The target is a radical SAM protein.

Target sequence: MIKQQRLGLSKETKLNKEYSYGSYNKFNNYEQWIRLTEGCPHNCPYCYEPTEYRIFGIPDIVRTKVKIMDMNLLSKQESLEIIEELGKKRVNNKTVNYELICGLDYRYLNRENSIALKRSRFRNIRLAWDWYFKDQYKIKDSIDLLIKAGYKSKDIMVFMICNWKINYSENIKKLDLCKVWNVKVSDCYFDGQVSPNVNPIHWTIEEIKKFRKKVRKHNQLVNFRIDPEIK

Starting minibinder: NSSVDYSKYYKNGGNLSDEDLEELVRQMAKLIGEHFDPELDDEDIEEILKEVAEQFGISLLDFYKALLKYFEENGVDNKAYRFIKKEL

Backbone model:
């Protein structure tokens, strides 16, 4: 579900500029799913998100748990205003909690919007680390911004693309840093198809199985770890 | 997110009373009983429980005994329970 949204078809060419997902607003008895913006300025070969951005406006919020499907909300100039307006929403006098299920782009995270995310009750923060190990300092800076804004390290999850041209040994080094930072990891497998079963494309099947096991063990330890202070 | 809030058990100076430690271990046992990944194997379970026991500053054996007591009292039957039962 969430992991697969960031891993589209294996075609490496630019998606059609005219393509648009459009607005989205669905809810059940428990939660609501919305799309407020679309588009991402990055043209990653594994991603279906169009590069031209659109702003759809905030629909009526009718549930206290809201999942936001936007692929790169923070990249929009309007994002801070949108986050702050969402923070004002109430449903039957109860506050609303938000979750950006496709994560944050660290390149747009700053002091002001990290505070706004926390104040507006954006929970279970996901941070994209789909790039190389050398970008570790940028990821750490983003984690530090979120912690300074009031998040705990165990409330942060780092997305990693797996079964991709970034090889297994490099992703192991990234996982080891996430252990030091005491943040969770979401292993997102590129498989060239929309499927729950992962086909080995760039990694061997053994590497895929091993990494998945290591991530599950790591996330279990983060859940059980005593975490009284910032890492 | 399934986690235990340990902040109320940690104070400046870092020492836990025996009563606070017992309550913290009880809360950890509850978390392990409710949220243990069924895909982990025995080697992973042992490593995880060893690291958790080390965090509390108690022996692995004492931690196993405390967990087993909680699990039996509360009807927990997951992979962690079954692993500990075999080890004791």
């Amino acid at each position: 579900m969430i992991k697969q949204q960031r891993l589209g078809l294996s075609k490496e060419t630019k998606l059609n500029k005219e393509y648009s997902y459009g607005s989205y607003n669905k809810f059940n008895n428990y939660e609501q799913w919305i799309r407020l913006t679309e588009g991402c300025p990055h043209n990653c070969p594994y991603c279906y998100e169009p590069t031209e951005y659109r702003i759809f406006g905030i629909p009526d919020i009718v549930r206290t748990k809201v999942k936001i499907m936007d692929m790169n909300l923070l990249s929009k100039q309007e994002s801070l205003e949108i986050i702050e307006e969402l923070g004002k929403k109430r449903v039957n006098n109860k506050t609303v909690n938000y979750e950006l299920i496709c994560g944050l782009d660290y390149r747009y995270l700053n002091r002001e919007n990290s505070i706004a995310l926390k104040r507006s009750r954006f929970r279970n923060i996901r941070l994209a680390w789909d790039w190389y190990f050398k970008d570790q300092y940028k990821i750490k800076d983003s984690i530090d911004l979120l912690i300074k804004a009031g998040y705990k390290s165990k409330d942060i999850m780092v997305f990693m693309i797996c079964n991709w041209k970034i090889n297994y040994s490099e992703n192991i080094k990234k996982l080891d840093l996430c252990k030091v930072w005491n943040v969770k990891v979401s292993d997102c497998y590129f498989d060239g198809q929309v499927s729950p079963n992962v086909n080995p494309i760039h990694w061997t099947i053994e590497e895929i199985k091993k990494f998945r096991k290591k991530v599950r063990k790591h996330n279990q330890l983060v859940n059980f770890r005593i975490d009284p202070e910032i890492k | 997110n399934s986690s235990v809030d340990y902040s109320k058990y940690y104070k400046n100076g870092g020492n836990l009373s025996d009563e606070d430690l017992e309550e913290l271990v009880r809360q950890m046992a509850k978390l392990i009983g409710e949220h243990f990944d069924p895909e982990l194997d025995d080697e992973d379970i042992e490593e995880i429980l060893k690291e958790v026991a080390e965090q509390f500053g108690i022996s692995l054996l004492d931690f196993y005994k405390a967990l087993l007591k909680y699990f039996e009292e509360n009807g927990v039957d997951n992979k962690a329970y079954r692993f500990i039962k075999k080890e004791l």

All structures here are modeled, so read every effect on binding as a prediction and not a measurement.

The first mutant carries I48→L and F56→L, both in the binder's second helix. I48 rests against the target's K217, Q220, L221 and F224, and F56 against its I226. The pair has essentially no predicted effect, so the starting design remains the parent. L48 loses K217 but keeps the rest, L56 still meets I226, and the binder's L40 slips off Q220. Leucine probably preserves enough hydrophobic surface at both sites.

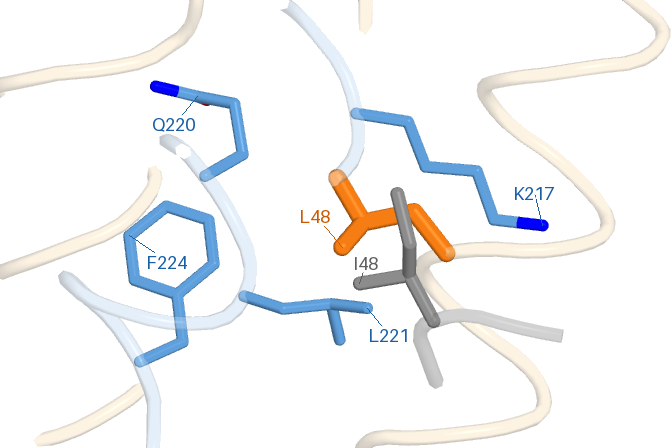
I48→L beside target K217, Q220, L221 and F224, with the old side chain gray, the new one orange and target residues blue. The close-ups each come from a single predicted structure, whose polar contacts are dashed; some don't hold up in repeat predictions, and the text doesn't count them.

Next come D41→Y and I48→F. The binder's loop residue D41 forms a salt bridge with target K213, while I48 sits among K217, Q220, L221 and F224. The prediction is a large regression from the parent, and both are dropped. The model cannot place this binder reliably. Losing the charge or crowding position 48 with a ring could each be responsible.

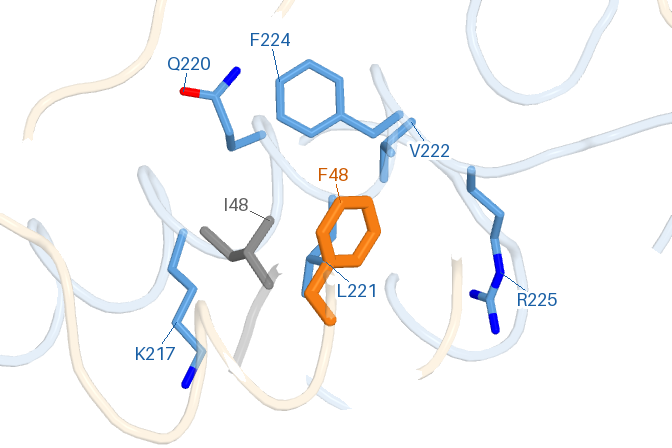
I48→F laid onto the parent's pose, with target K217, Q220, L221, V222, F224 and R225.

E39→L and L40→F change the loop between the binder's first two helices. E39 pairs with target R212 and R216, and L40 lies against R216 and Q220. Together they leave a weaker predicted binder, so the parent stays. There is no trustworthy pose to inspect, though leucine cannot form salt bridges and phenylalanine may be too bulky.

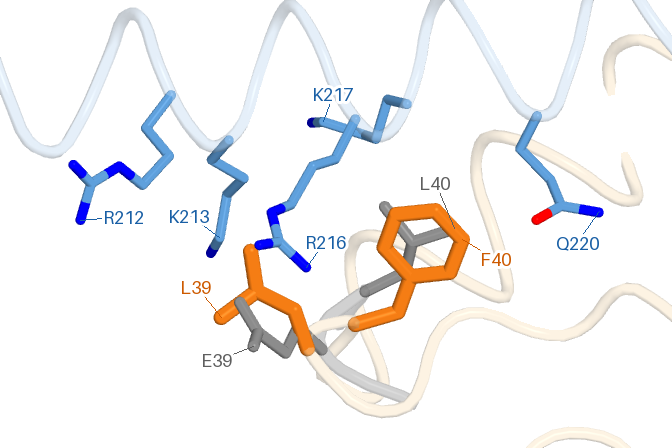
L40→F and E39→L near target R212, K213, R216, K217 and Q220.

In the same loop, D37→S is combined with L40→H. D37 makes a salt bridge to target R216 and a backbone hydrogen bond to Q220, the residues L40 also touches. The model rates the pair as sharply affinity-reducing, and it is discarded. The placement is uncertain again. Serine gives up the charge and histidine puts a polar ring where leucine was, but their effects cannot be separated.

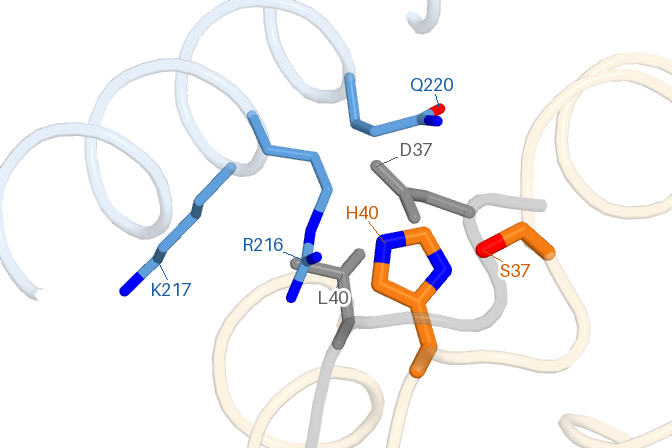
L40→H and D37→S with target R216, K217 and Q220.

F36→Y adds a hydroxyl to a binder loop residue that contacts target F224. Against this target it is predicted to be unfavorable, and F36 stays. No dependable pose emerges. With only one change, the likeliest reading is that the hydroxyl lacks room or a partner in this hydrophobic contact.

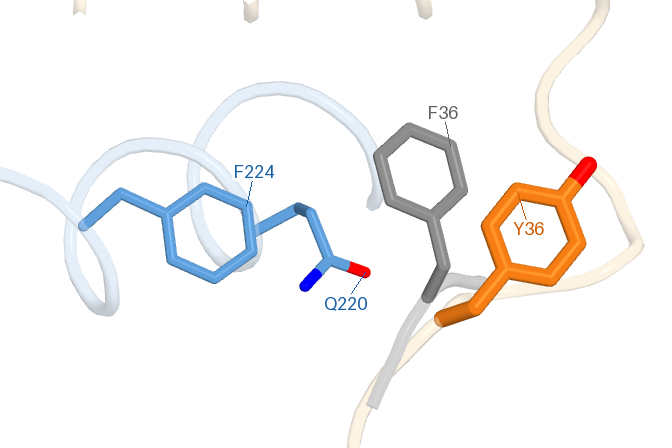
F36→Y next to target Q220 and F224.

D37→Q and F56→Y alter the binder's salt bridge to R216 and its helix contact with I226, respectively. The computed result falls far below the parent, so neither is kept. The model settles on no clear binding mode. Glutamine removes the charge at 37, as serine did, though the new hydroxyl at 56 may contribute too.

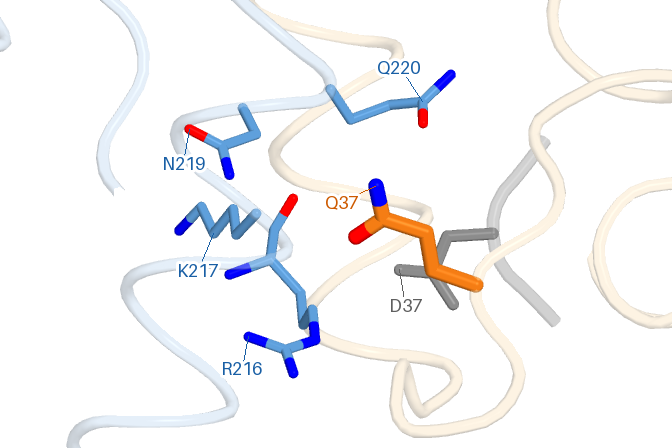
D37→Q with target R216, K217, N219 and Q220.

Now take H35→N in the binder's loop and E47→D in its second helix. H35 hydrogen-bonds through its backbone to target Q220, and E47 forms a salt bridge with K217. These make a stronger predicted binder, which becomes the parent. N35 retains the backbone bond, while D47 keeps the bridge and also nestles against K217. The shorter acid may fit that lysine more snugly, but either mutation could account for the gain.

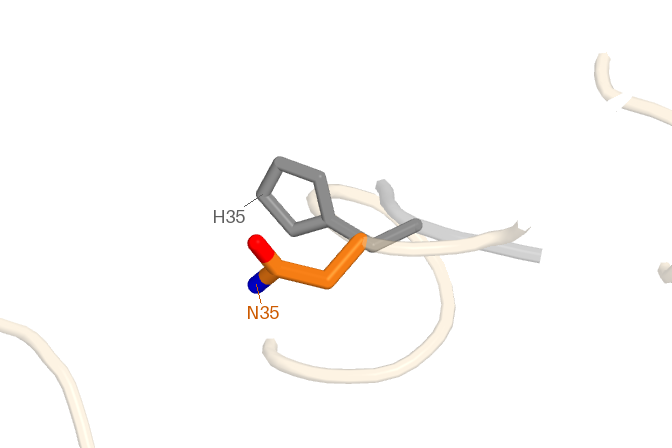
H35→N, with no target residue near enough to be drawn.

D37→E and E39→Y involve binder loop acids that both pair with target R216 in the new parent. This combination is modeled as affinity-reducing and is set aside. E37 keeps the salt bridge and the backbone bond to Q220, and adds contact with Q220, whereas Y39 only grazes R216. That points toward the lost acid at 39, although a longer side chain at 37 could also strain the loop.

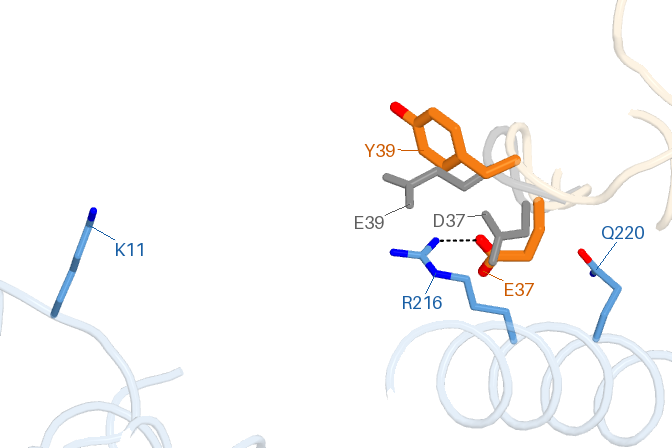
D37→E and E39→Y with target K11, R216 and Q220.

F56→S shrinks a second-helix residue that now only brushes target I226. The prediction is unfavorable, so F56 remains. S56 makes no consistent contact with the target. Since leucine was tolerated earlier, a hydrophobic side chain seems useful here, perhaps for the binder's own fold as much as for the interface.

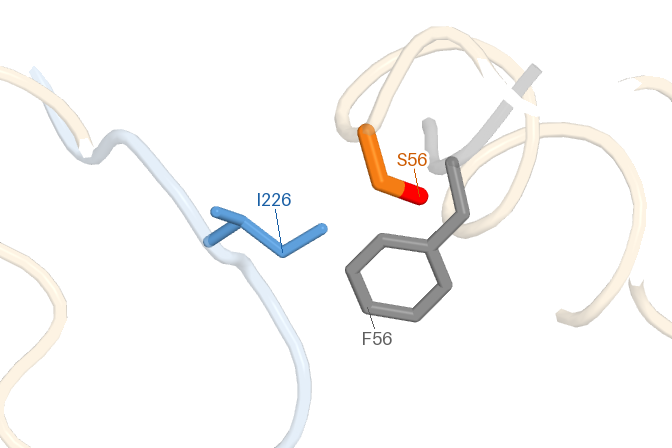
F56→S near target I226.

S7→K sits in the binder's N-terminal loop, where the serine has only marginal contact with target I230. It is a predicted improvement on the parent and is carried forward. K7 touches I230 just as lightly, so its contacts do not explain the gain.

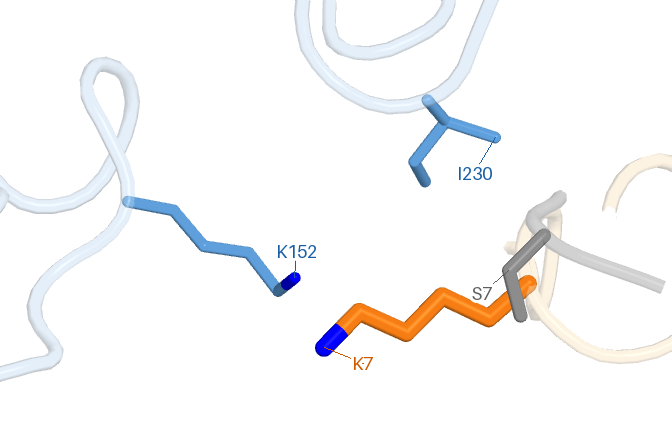
S7→K with target K152 and I230, the old binder laid onto the new pose.

The following mutant pairs K7→V with I32→F. K7 skims target I230, and I32, in the binder's first helix, presses against F224. The result is a much weaker predicted binder, and the parent is unchanged. The pose shifts, and neither new residue holds a target contact. Binder Y6 loses I226 and its hydrogen bond to the F224 backbone, and N35 loses its bond to Q220. A ring at 32 may crowd F224, but the lysine is removed at the same time.

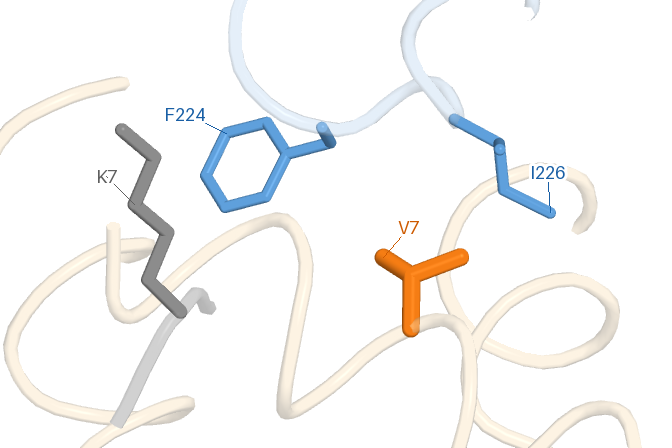
K7→V with target F224 and I226, the old binder laid onto the new pose.

With V4→I and L31→Q, one site is in the binder's N-terminal loop and has no regular target contact, while the other is in the first helix against target F224. The model scores them as affinity-reducing, and both are dropped. I4 grazes K154, and Q31 meets N223 and F224. Binder Y6 trades its hydrogen bond to F224 for a packing contact, F36 loses F224, and D44 loses its salt bridge to K217. A polar amide plausibly unsettles the hydrophobic cluster around F224, although it is not tested alone.

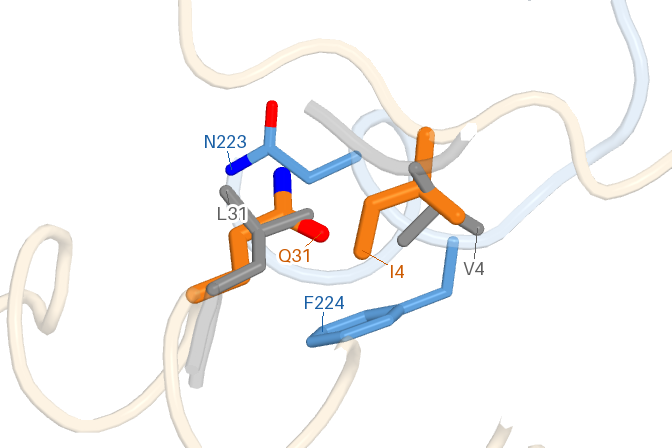
L31→Q and V4→I with target N223 and F224.

N35→I and E51→Y come next. Binder N35 bonds through its backbone to target Q220, and E51, in the second helix, touches L221 and forms a salt bridge with R225. The predicted effect is strongly unfavorable, so the parent stands. I35 keeps the backbone bond and adds N223 and F224. Y51 lies against L221 and R225, hydrogen-bonding to the arginine, and F56 gains contact with I226. However, the salt bridge is gone, Y6 loses R225 and its bond to F224, and F36 loses Q220. The added packing apparently fails to make up for what it displaces.

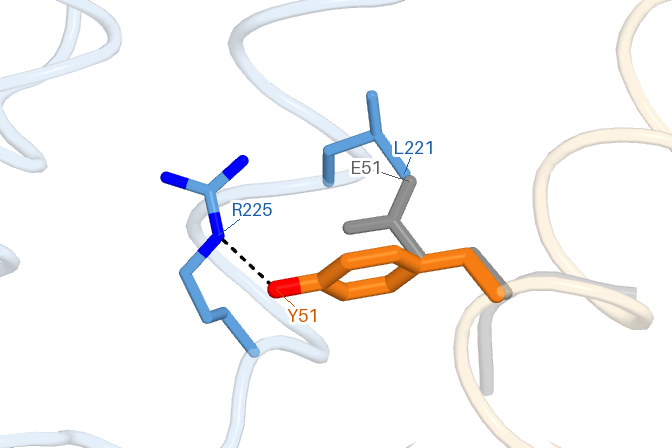
E51→Y beside target L221 and R225.

S3→D lies near the binder's N-terminus and E34→K in its first helix, and neither old residue has a lasting target contact. The pair is computed to improve on the parent and is adopted. D3 lightly contacts target K152 and K154, while K34 still makes no stable contact. Attraction between the acid and those lysines is a reasonable guess, but an indirect benefit from K34 is also possible.

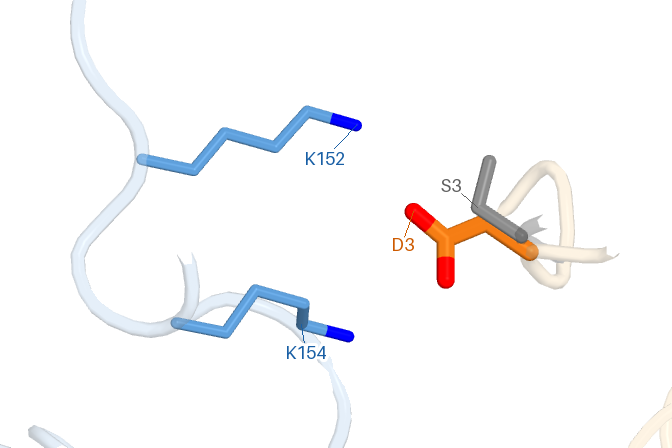
S3→D near target K152 and K154.

E39→L is now tried alone, in a parent where this binder loop residue leans on target R216 without a salt bridge. It leaves the binder weaker in the prediction and is not kept. L39 still touches R216, and K7 gains firmer contact with I230. The contacts offer little explanation, but negative charge may help near this basic patch even without a defined bridge, which also fits the tyrosine mutant.

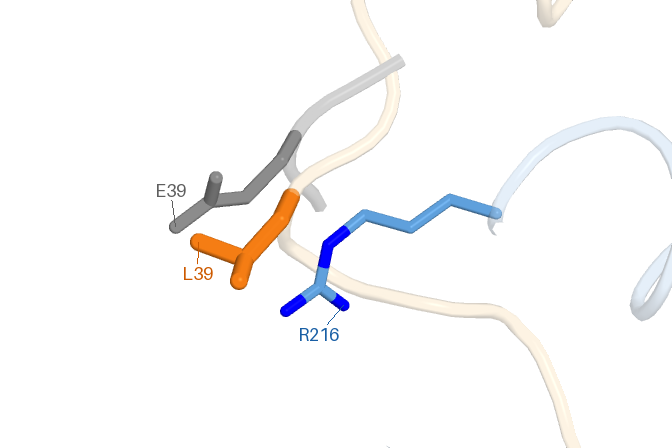
E39→L against target R216.

The best design overall carries S3→D, S7→K, E34→K, H35→N and E47→D. It is predicted to bind far better than the starting design, with a confidently modeled interface.

Final sequence: NSDVDYKKYYKNGGNLSDEDLEELVRQMAKLIGKNFDPELDDEDIEDILKEVAEQFGISLLDFYKALLKYFEENGVDNKAYRFIKKEL

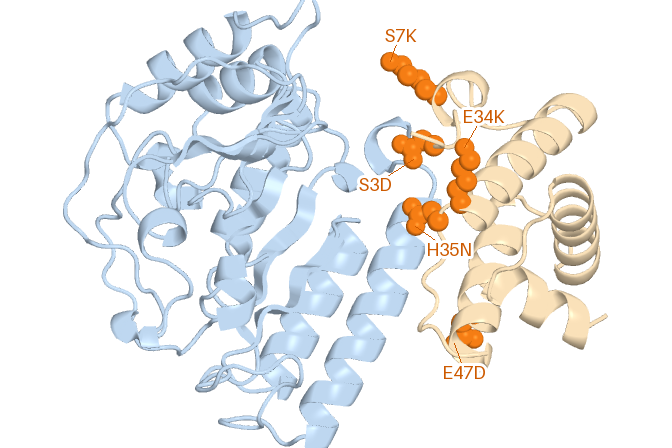
The final complex, with the target pale blue, the binder pale orange and the side chains that differ from the start as orange spheres.

For this target, the predictions favor a closely fitted hydrophobic cluster around F224, supplied by the binder's M28, L31, I32, F36, I48 and V52. Leucine appears acceptable at 48 and at the more peripheral 56. Around the cluster they favor acids facing the target's basic residues: D37 and E39 at R216, D41 and D44 at K213, D44 and D47 at K217, and E51 at R225, with L40 lying along R216, K217 and Q220. The backbones of binder residues 35 and 37 hydrogen-bond to Q220, while Y6 and Q55 bond to the target's backbone around F224 and, with Y10, cover I226.

The modeled gains come from leaving that core intact and adjusting polar residues at its edges. The clearest things to avoid, each tested alone, are tyrosine at 36, leucine at 39 and serine at 56. Paired mutations also argue, less directly, against rings at 32, 40 and 48, a polar residue at 31, and removing the acids at 37, 41 and 51.